Target: DUF4242 domain-containing protein from Desulfobulbaceae.

Target sequence: MAEEKIRFLPYEQAAELVAAIQEEEDIDNPDRHILTVYNHEDRAICWFDFDEVMHDAGITGMSEASRQTVTDYVLHRIPDWVQGK

Starting antibody Fv, with heavy (HC) and light (LC) variable domains each numbered sequentially: VH: DVQLQESGPSLVKPSQTLSLTCSVTGDSITNRIWSWIRKFPGNRLEYMGYVHYSGRAYYNPSLKSRISITRDTSKNQYYLDLNSVTTEDTATYYCANLGGSYWGQGTLVTVSA VL: DIVLTQSPATLSVTPGNSVSLSCRASQSIYLFLHWYQQKSHESPRLLIKAASTLVSGIPSRFSGSGSGTDFTLSINSVETEDFGMYFCQQTFNLPFTFGGGTKLEIK

Predicted structure:
């Protein structure tokens, strides 16, 4: 059987589900920064490696414009399995 | 039925540290993100910061040199310490969760000589 | 810091009429905009999350709309218990900020 791909929520659903996206330190590795995605119930429903997002989005540093790009990147890549959390 | 209750002094002298406790019942503080918010005279609200359920805190940059938010999971409490207060820190202080569904009653703290 | 500008500062209304309250952000905050009510001597009460999602237990006469920079809280057929302060809040970027508020008062 072919391995099933990760599916993402439609953007509109992701935008309503997510209450905040916060740059935080990884609990297990404080030198690694992550982008933690919180729902409206304060639950961390998923996370992204900060450096990987910056690299994939072509960003070299956080600014007003790059924060918009990061937000768009994250909101288009919320896995659909988060709805069972 | 999550409930939050602020406690601490109602009067603090300038240059002292304002210390408040938020007691949480009905949920473990390790399950949510907990915040301190204050309302100044004149109805201006200011978000002060939050404590992550790992115990790390993230602060409003305007308060960064003076603020500490900590917790004690065994008491199911989290705390605000605000150093070197002035009369401009007079406000009603609220504890709340990040999502904003649960708030304490608020406690008025007056900073006066 | 992201500035949220609420207008009008005060809105006088006769119960039974409908009103709209404005919140404008200094930059796009997507849907990271939430509405609170605060009556005298009470804690803030969350009404609307994510610009338009009504919180469970909040009367259906409350609704929210908008995205990006321009947001509206609407109250259809205002009731006497609705008078008080209304605040918008953004959670797009730390520090999270609040608007200056709109006071809804009886005409």
């Amino acid at each position: 059987m072919a391995e099933e791909k990760i599916r993402f929520l439609p953007y509109e659903q992701a935008a309503e589900l997510v209450a905040a996206i916060q740059e935080e330190e990884d609990i297990d590795n404080p030198d690694r920064h992550i982008l933690t995605v919180y729902n409206h119930e304060d639950r961390a429903i998923c996370w992204f490696d900060f450096d990987e997002v910056m690299h994939d989005a072509g960003i070299t540093g956080m600014s007003e414009a790059s924060r918009q790009t990061v937000t768009d990147y994250v909101l288009h890549r919320i896995p659909d399995w988060v709805q069972g959390k | 039925d999550v409930q939050l209750q602020e406690s601490g002094p109602s009067l603090v002298k300038p240059s002292q540290t304002l210390s408040l406790t938020c007691s949480v019942t009905g949920d473990s503080i390790t399950n949510r993100i907990w915040s301190w918010i204050r309302k100044f005279p004149g109805n201006r609200l200011e978000y002060m910061g939050y404590v992550h359920y790992s115990g790390r805190a993230y602060y409003n940059p305007s308060l960064k040199s003076r603020i500490s938010i900590t917790r004690d999971t065994s008491k199911n409490q989290y705390y605000l310490d605000l150093n070197s207060v002035t009369t401009e820190d007079t406000a009603t202080y609220y504890c709340a969760n990040l999502g904003g569904s649960y708030w304490g009653q608020g406690t008025l703290v007056t900073v006066s000589a | 810091d992201i500035v949220l500008t609420q207008s009008p500062a005060t809105l006088s209304v006769t119960p039974g009429n409908s009103v709209s309250l404005s919140c404008r952000a200094s930059q796009s905050i997507y849907l990271f905009l939430h509405w609170y009510q605060q009556k005298s001597h009470e804690s803030p009460r969350l009404l609307i999350k994510a610009a338009s999602t009504l919180v469970s237990g909040i009367p259906s006469r409350f609704s929210g709309s908008g995205s990006g920079t321009d947001f509206t809280l609407s109250i259809n057929s205002v009731e006497t218990e609705d008078f008080g302060m209304y605040f918008c809040q953004q959670t797009f970027n730390l520090p999270f900020t609040f608007g200056g508020g709109t006071k809804l008062e009886i005409k």

All structures and binding outcomes here are computed predictions, with no experimental affinity measurements behind them.

## Round 1: HC Tyr58Arg and LC Ser28Asn

HC Tyr58, in CDR-H2, rests against target Glu24 and hydrogen-bonds to the backbone of Glu25. The backbone of LC Ser28, in CDR-L1, bonds to target Gln68. The double mutant is predicted to be a worse binder than the starting design, which remains the current lead.

LC Asn28 keeps its bond, while HC Arg58 bonds to the target's Glu23 backbone instead. HC Tyr50 also loses its bond to target Glu24. A weaker hold on this acidic stretch may be the cause, though neither mutation is tested alone.

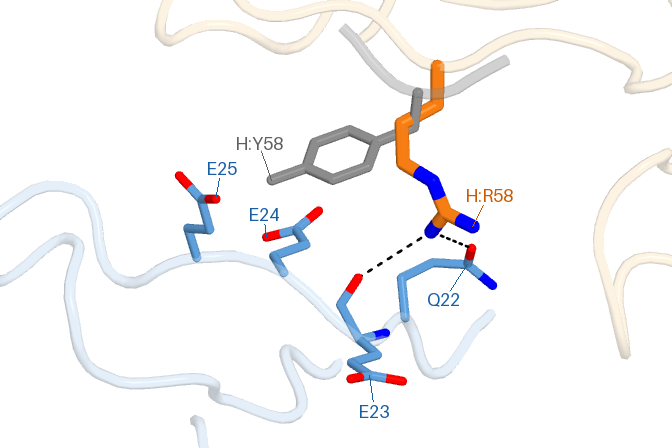
HC Tyr58Arg beside target Gln22 to Glu25, with the old side chain gray, the new one orange and target residues blue. Here and below, any dashes link polar atoms that lie close in one sampled model; only those that persist from model to model count as bonds in the text.

## Round 2: HC Leu98Trp

HC Leu98, in CDR-H3, touches target Tyr38. Leu98Trp yields a binder predicted to grip the target more firmly, and it becomes the current lead.

The tryptophan spans target Ala20, Gln22, Tyr38 and Asp42. Its backbone and that of HC Ile33 now hydrogen-bond to Asp42. Better seating around this aspartate probably outweighs the loss of some polar contacts from HC Arg32 and Tyr50.

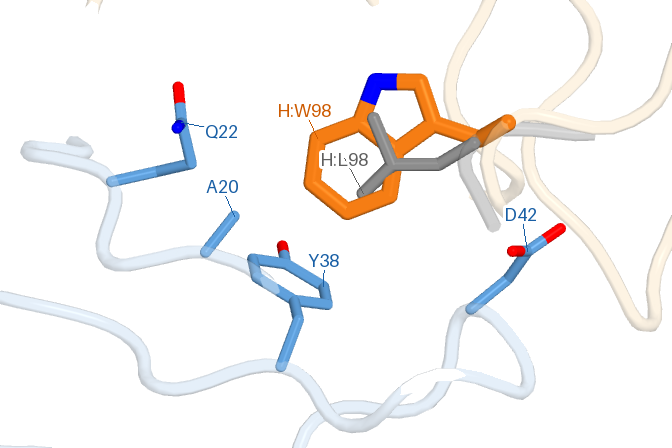
HC Leu98Trp with target Ala20, Gln22, Tyr38 and Asp42.

## Round 3: HC Ser101Lys

HC Ser101, in CDR-H3, has no lasting contact with the target. With Ser101Lys, the modelled grip is about the same, and the current lead stays.

The lysine makes no stable contact either. HC Arg32 gains a salt bridge to target Glu41, but position 101 itself seems too distant to matter.

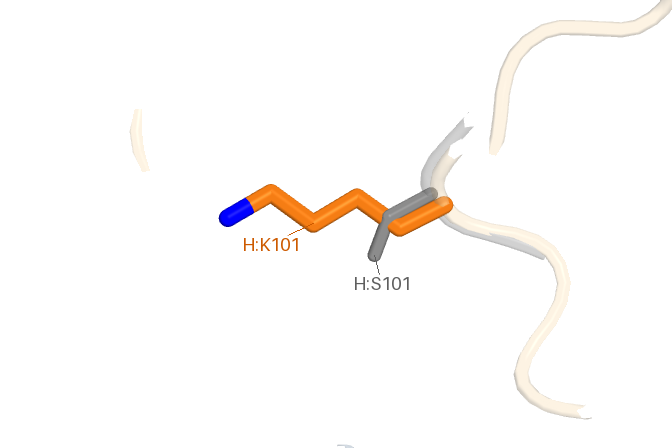
HC Ser101Lys, with no target residue near enough to draw.

## Round 4: LC Phe92Leu

LC Phe92, in CDR-L3, lies against Arg67, Gln68 and Thr71 on a target helix, and its backbone bonds to Arg67. The predicted verdict on Phe92Leu is much worse binding, so it is dropped.

Leucine only grazes target Ile21, Gln22 and Thr71, and the Arg67 bond disappears along with several contacts elsewhere. A broad aromatic ring is likely needed to hold the loop against this helix.

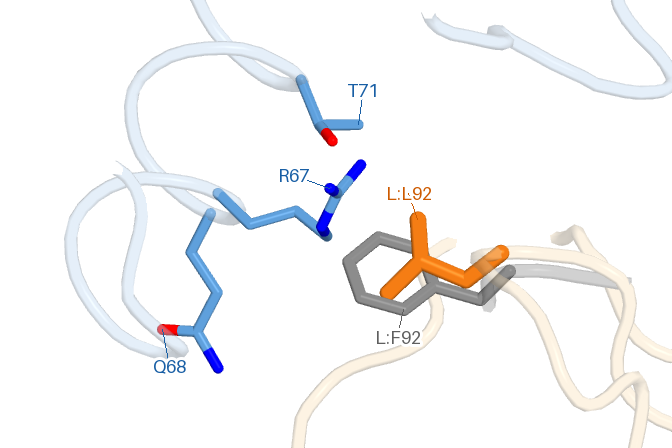
LC Phe92Leu with target Arg67, Gln68 and Thr71.

## Round 5: HC Tyr53Gln and LC Lys49Ser

HC Tyr53, in CDR-H2, hydrogen-bonds to the backbone of target Ala44, and framework residue LC Lys49 leans on target His40. The pair is expected to leave the binder far less able to bind, and is discarded.

No reliable bound arrangement emerges. Both replacements are smaller and may fall short of this target loop, but their effects cannot be separated.

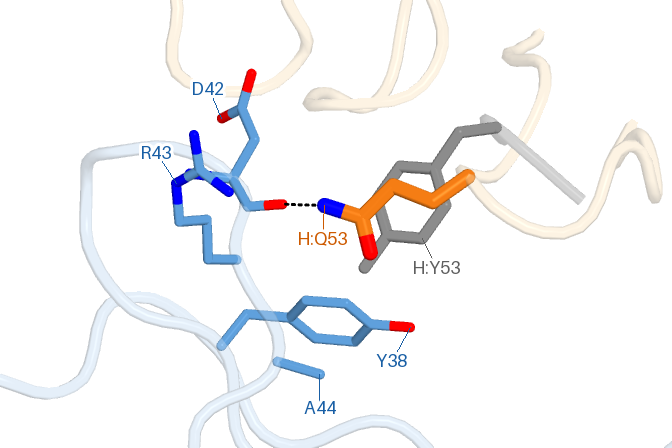
HC Tyr53Gln with target Tyr38, Asp42, Arg43 and Ala44.

## Round 6: LC Phe92Tyr and LC Asn93Asp

LC Phe92 covers target Arg67, Gln68 and Thr71, while its neighbor LC Asn93 hydrogen-bonds to Arg67. This variant is predicted to be a better binder than the current lead and replaces it.

Tyrosine preserves the ring contacts with Arg67 and Thr71 and the backbone bond, while aspartate forms a salt bridge with Arg67. LC Tyr30 also gains a bond to target Asp72, as LC Ser28 loses its bond to Gln68. Charge pairing is a plausible explanation, although the gain belongs to the two mutations together.

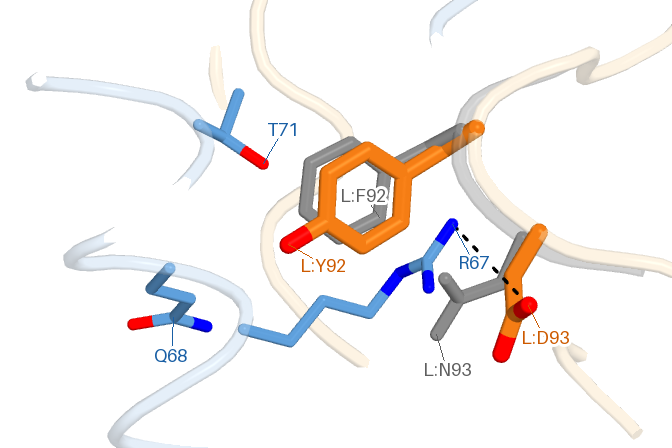
LC Phe92Tyr and Asn93Asp with target Arg67, Gln68 and Thr71.

## Round 7: HC Asn97Trp

HC Asn97, in CDR-H3, hydrogen-bonds to target Asp42. Asn97Trp yields a binder predicted to grip far less firmly, and is not kept.

Tryptophan contacts target Glu41 instead, and HC Arg32 and Ile33 also lose their hold on Asp42. The bulky ring probably disrupts a polar cluster that a small amide fits.

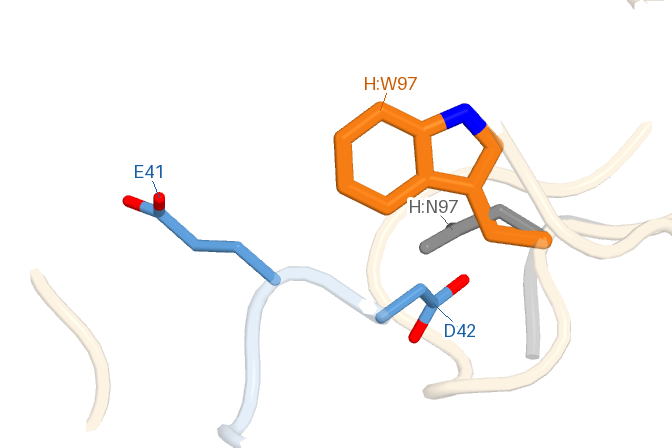
HC Asn97Trp with target Glu41 and Asp42.

## Round 8: LC Ala50Leu

LC Ala50, in CDR-L2, sits against Glu16 on a target helix. With Ala50Leu, the computed grip is far worse, and the current lead stands.

The variant has no dependable modelled placement on the target. There may be room here for little more than a methyl group.

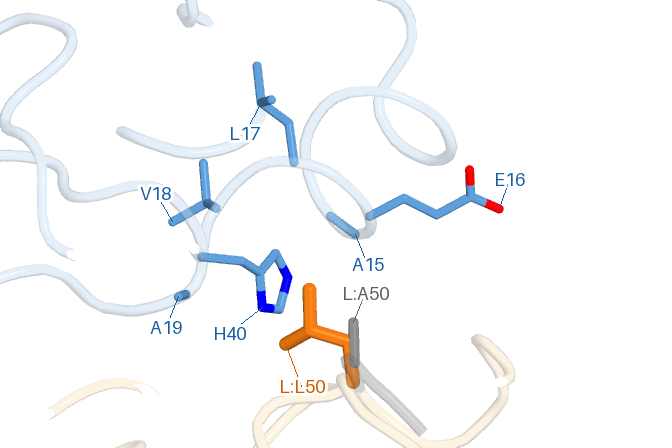
LC Ala50Leu with target Ala15 to Ala19 and His40.

## Round 9: HC Trp98Met

HC Trp98 touches target Ala20, Gln22, Tyr38 and Asp42. Predicted binding holds steady with Trp98Met, so the current lead keeps its tryptophan.

Methionine retains the Tyr38 contact and the backbone bond to Asp42, and HC Arg32 gains a bond to the target's Glu41 backbone. The Asp42 bond, which the original leucine lacks, may matter more than tryptophan's wider coverage.

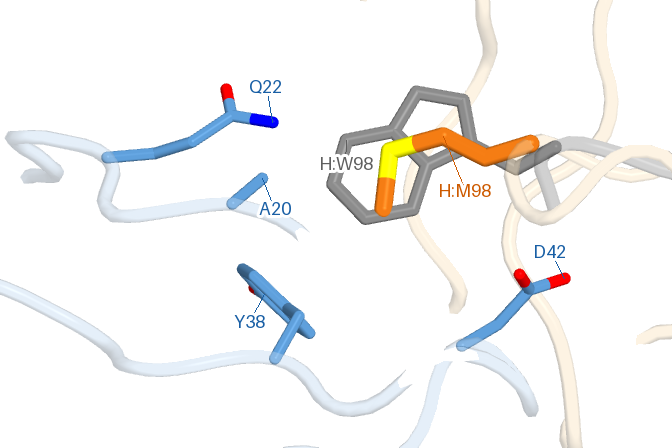
HC Trp98Met with target Ala20, Gln22, Tyr38 and Asp42.

## Round 10: HC Asn97Tyr

HC Asn97 supplies a hydrogen bond to target Asp42. Asn97Tyr is expected to leave the binder less able to bind, and is set aside.

Tyrosine only brushes Asp42, and HC Tyr53 loses its bond to target Ala44. As with tryptophan, a ring seems unable to reproduce the short amide's bonding geometry.

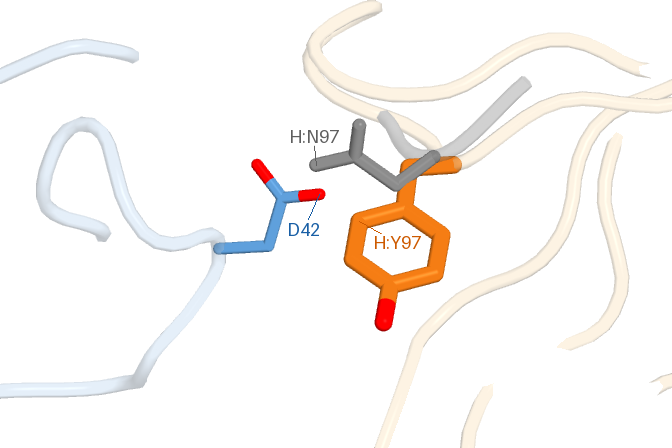
HC Asn97Tyr with target Asp42.

## Round 11: HC Ile33Tyr

HC Ile33, in CDR-H1, nestles against target Tyr38 and Asp42, bonding to the latter through its backbone. The Ile33Tyr variant is predicted to be a far worse binder than the current lead, which stays.

Tyrosine keeps only the Tyr38 contact. Despite some gains elsewhere, HC His52 and Tyr53 lose their bonds to target Tyr38 and Ala44. The longer side chain likely pushes the surrounding loops out of position.

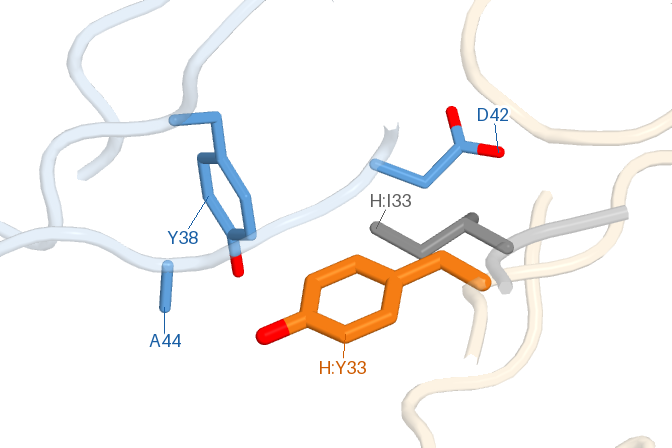
HC Ile33Tyr with target Tyr38, Asp42 and Ala44.

## Round 12: HC Arg32Asn and LC Tyr30Glu

HC Arg32, in CDR-H1, touches target Asp42. LC Tyr30, in CDR-L1, lies along target Gln68, Thr71 and Asp72, bonding to Asp72 and the Gln68 backbone. Together the mutations yield a binder predicted to grip less firmly, and neither is kept.

HC Asn32 adds a hydrogen bond to Asp42. LC Glu30 keeps only the Thr71 contact and brings a negative charge near Asp72. Repulsion and lost ring contacts could explain the decline, but neither mutation is isolated.

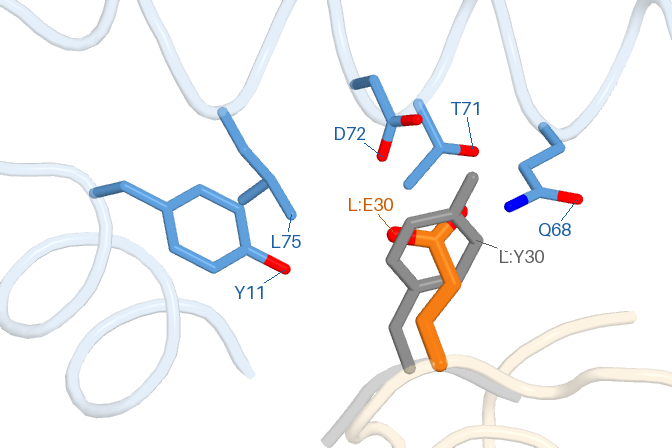
LC Tyr30Glu with target Tyr11, Gln68, Thr71, Asp72 and Leu75.

## Round 13: LC Phe32Asp

LC Phe32, in CDR-L1, covers target Val18, Ala19, Ala20 and Ile21. With Phe32Asp, the modelled grip is far worse, and the mutation is dropped.

No trustworthy docking is found. Aspartate probably both removes hydrophobic contact and puts a charge against a nonpolar patch.

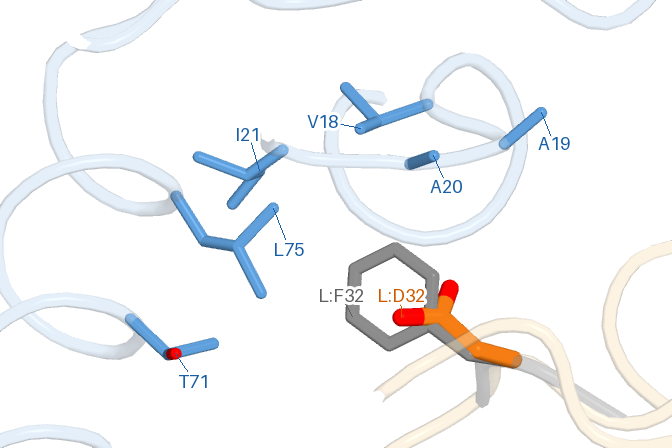
LC Phe32Asp laid onto the earlier design's pose, with target Val18 to Ile21, Thr71 and Leu75.

## Round 14: HC Trp98Met and LC Ala50Thr

HC Trp98 spans target Ala20, Gln22, Tyr38 and Asp42, while LC Ala50 meets target Glu16. Predicted binding worsens sharply with this pair, leaving the current lead unchanged.

LC Thr50 touches target His40 instead of Glu16, and HC Met98 keeps only Tyr38, without the Asp42 bond. Since Trp98Met alone is neutral in round 9, the threonine is the likely cause, by itself or in combination. That fits a tight space at LC position 50.

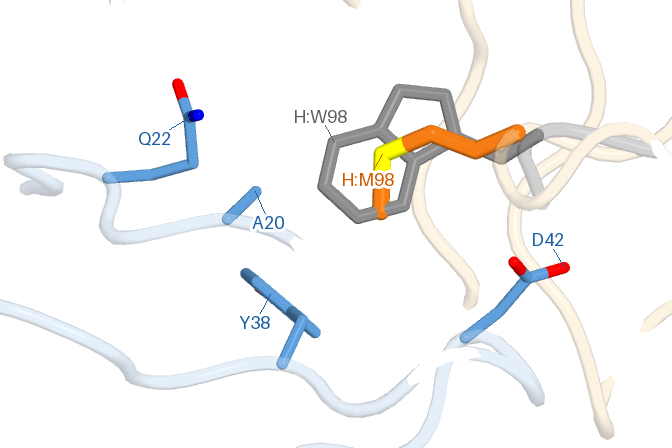
HC Trp98Met with target Ala20, Gln22, Tyr38 and Asp42.

## Round 15: HC Gly99Met

HC Gly99, in CDR-H3, bonds to target Asp42 through its backbone. Gly99Met is expected to leave the binder better able to bind, and it becomes the current lead.

Methionine keeps that bond and reaches target Ala19 and His40, while HC Arg32 gains a bond to the target's Glu41 backbone. The flexible side chain probably fills space that glycine leaves empty.

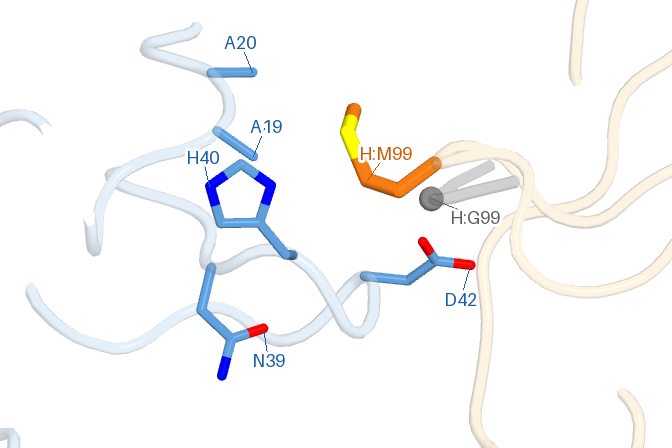
HC Gly99Met with target Ala19, Ala20, Asn39, His40 and Asp42.

## Final design and target preferences

The best design carries HC Leu98Trp and Gly99Met with LC Phe92Tyr and Asn93Asp. It is predicted to bind far better than the starting design, with a confidently modelled interface.

Final sequence: VH: DVQLQESGPSLVKPSQTLSLTCSVTGDSITNRIWSWIRKFPGNRLEYMGYVHYSGRAYYNPSLKSRISITRDTSKNQYYLDLNSVTTEDTATYYCANWMGSYWGQGTLVTVSA VL: DIVLTQSPATLSVTPGNSVSLSCRASQSIYLFLHWYQQKSHESPRLLIKAASTLVSGIPSRFSGSGSGTDFTLSINSVETEDFGMYFCQQTYDLPFTFGGGTKLEIK

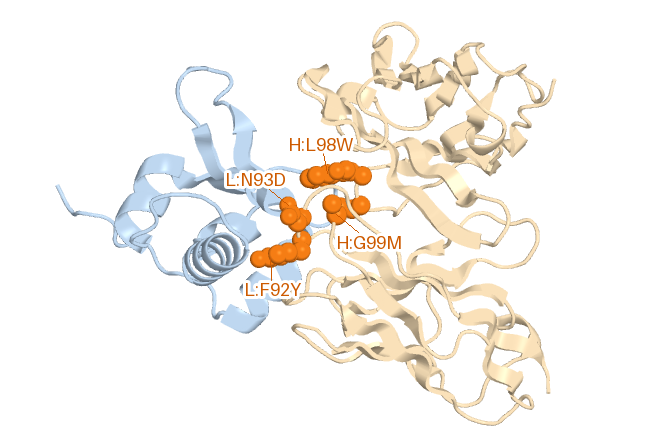
The final complex, with the target pale blue, the binder pale orange and side chains that differ from the start as orange spheres.

The predictions favor a binder that surrounds target Asp42 with hydrogen bonds, from the side chain of HC Asn97 and the backbones of HC residues 33, 98 and 99. They favor a compact isoleucine at HC 33, tryptophan or methionine at HC 98 against target Tyr38, and methionine at HC 99 toward Ala19 and His40.

On the light chain, they favor phenylalanine at LC 32 over the target's nonpolar Val18 to Ile21 stretch, and alanine at LC 50 beside Glu16. The target helix bearing Arg67 and Thr71 suits an aromatic ring at LC 92, with tyrosine there and aspartate at LC 93 the preferred pairing.

The predictions disfavor rings at HC 33 or 97, larger residues at LC 50, leucine at LC 92 and an acid at LC 32. With less certainty, since these positions change only in pairs, they also argue against an acid at LC 30 near target Asp72 and against replacing HC Tyr53, HC Tyr58 or LC Lys49.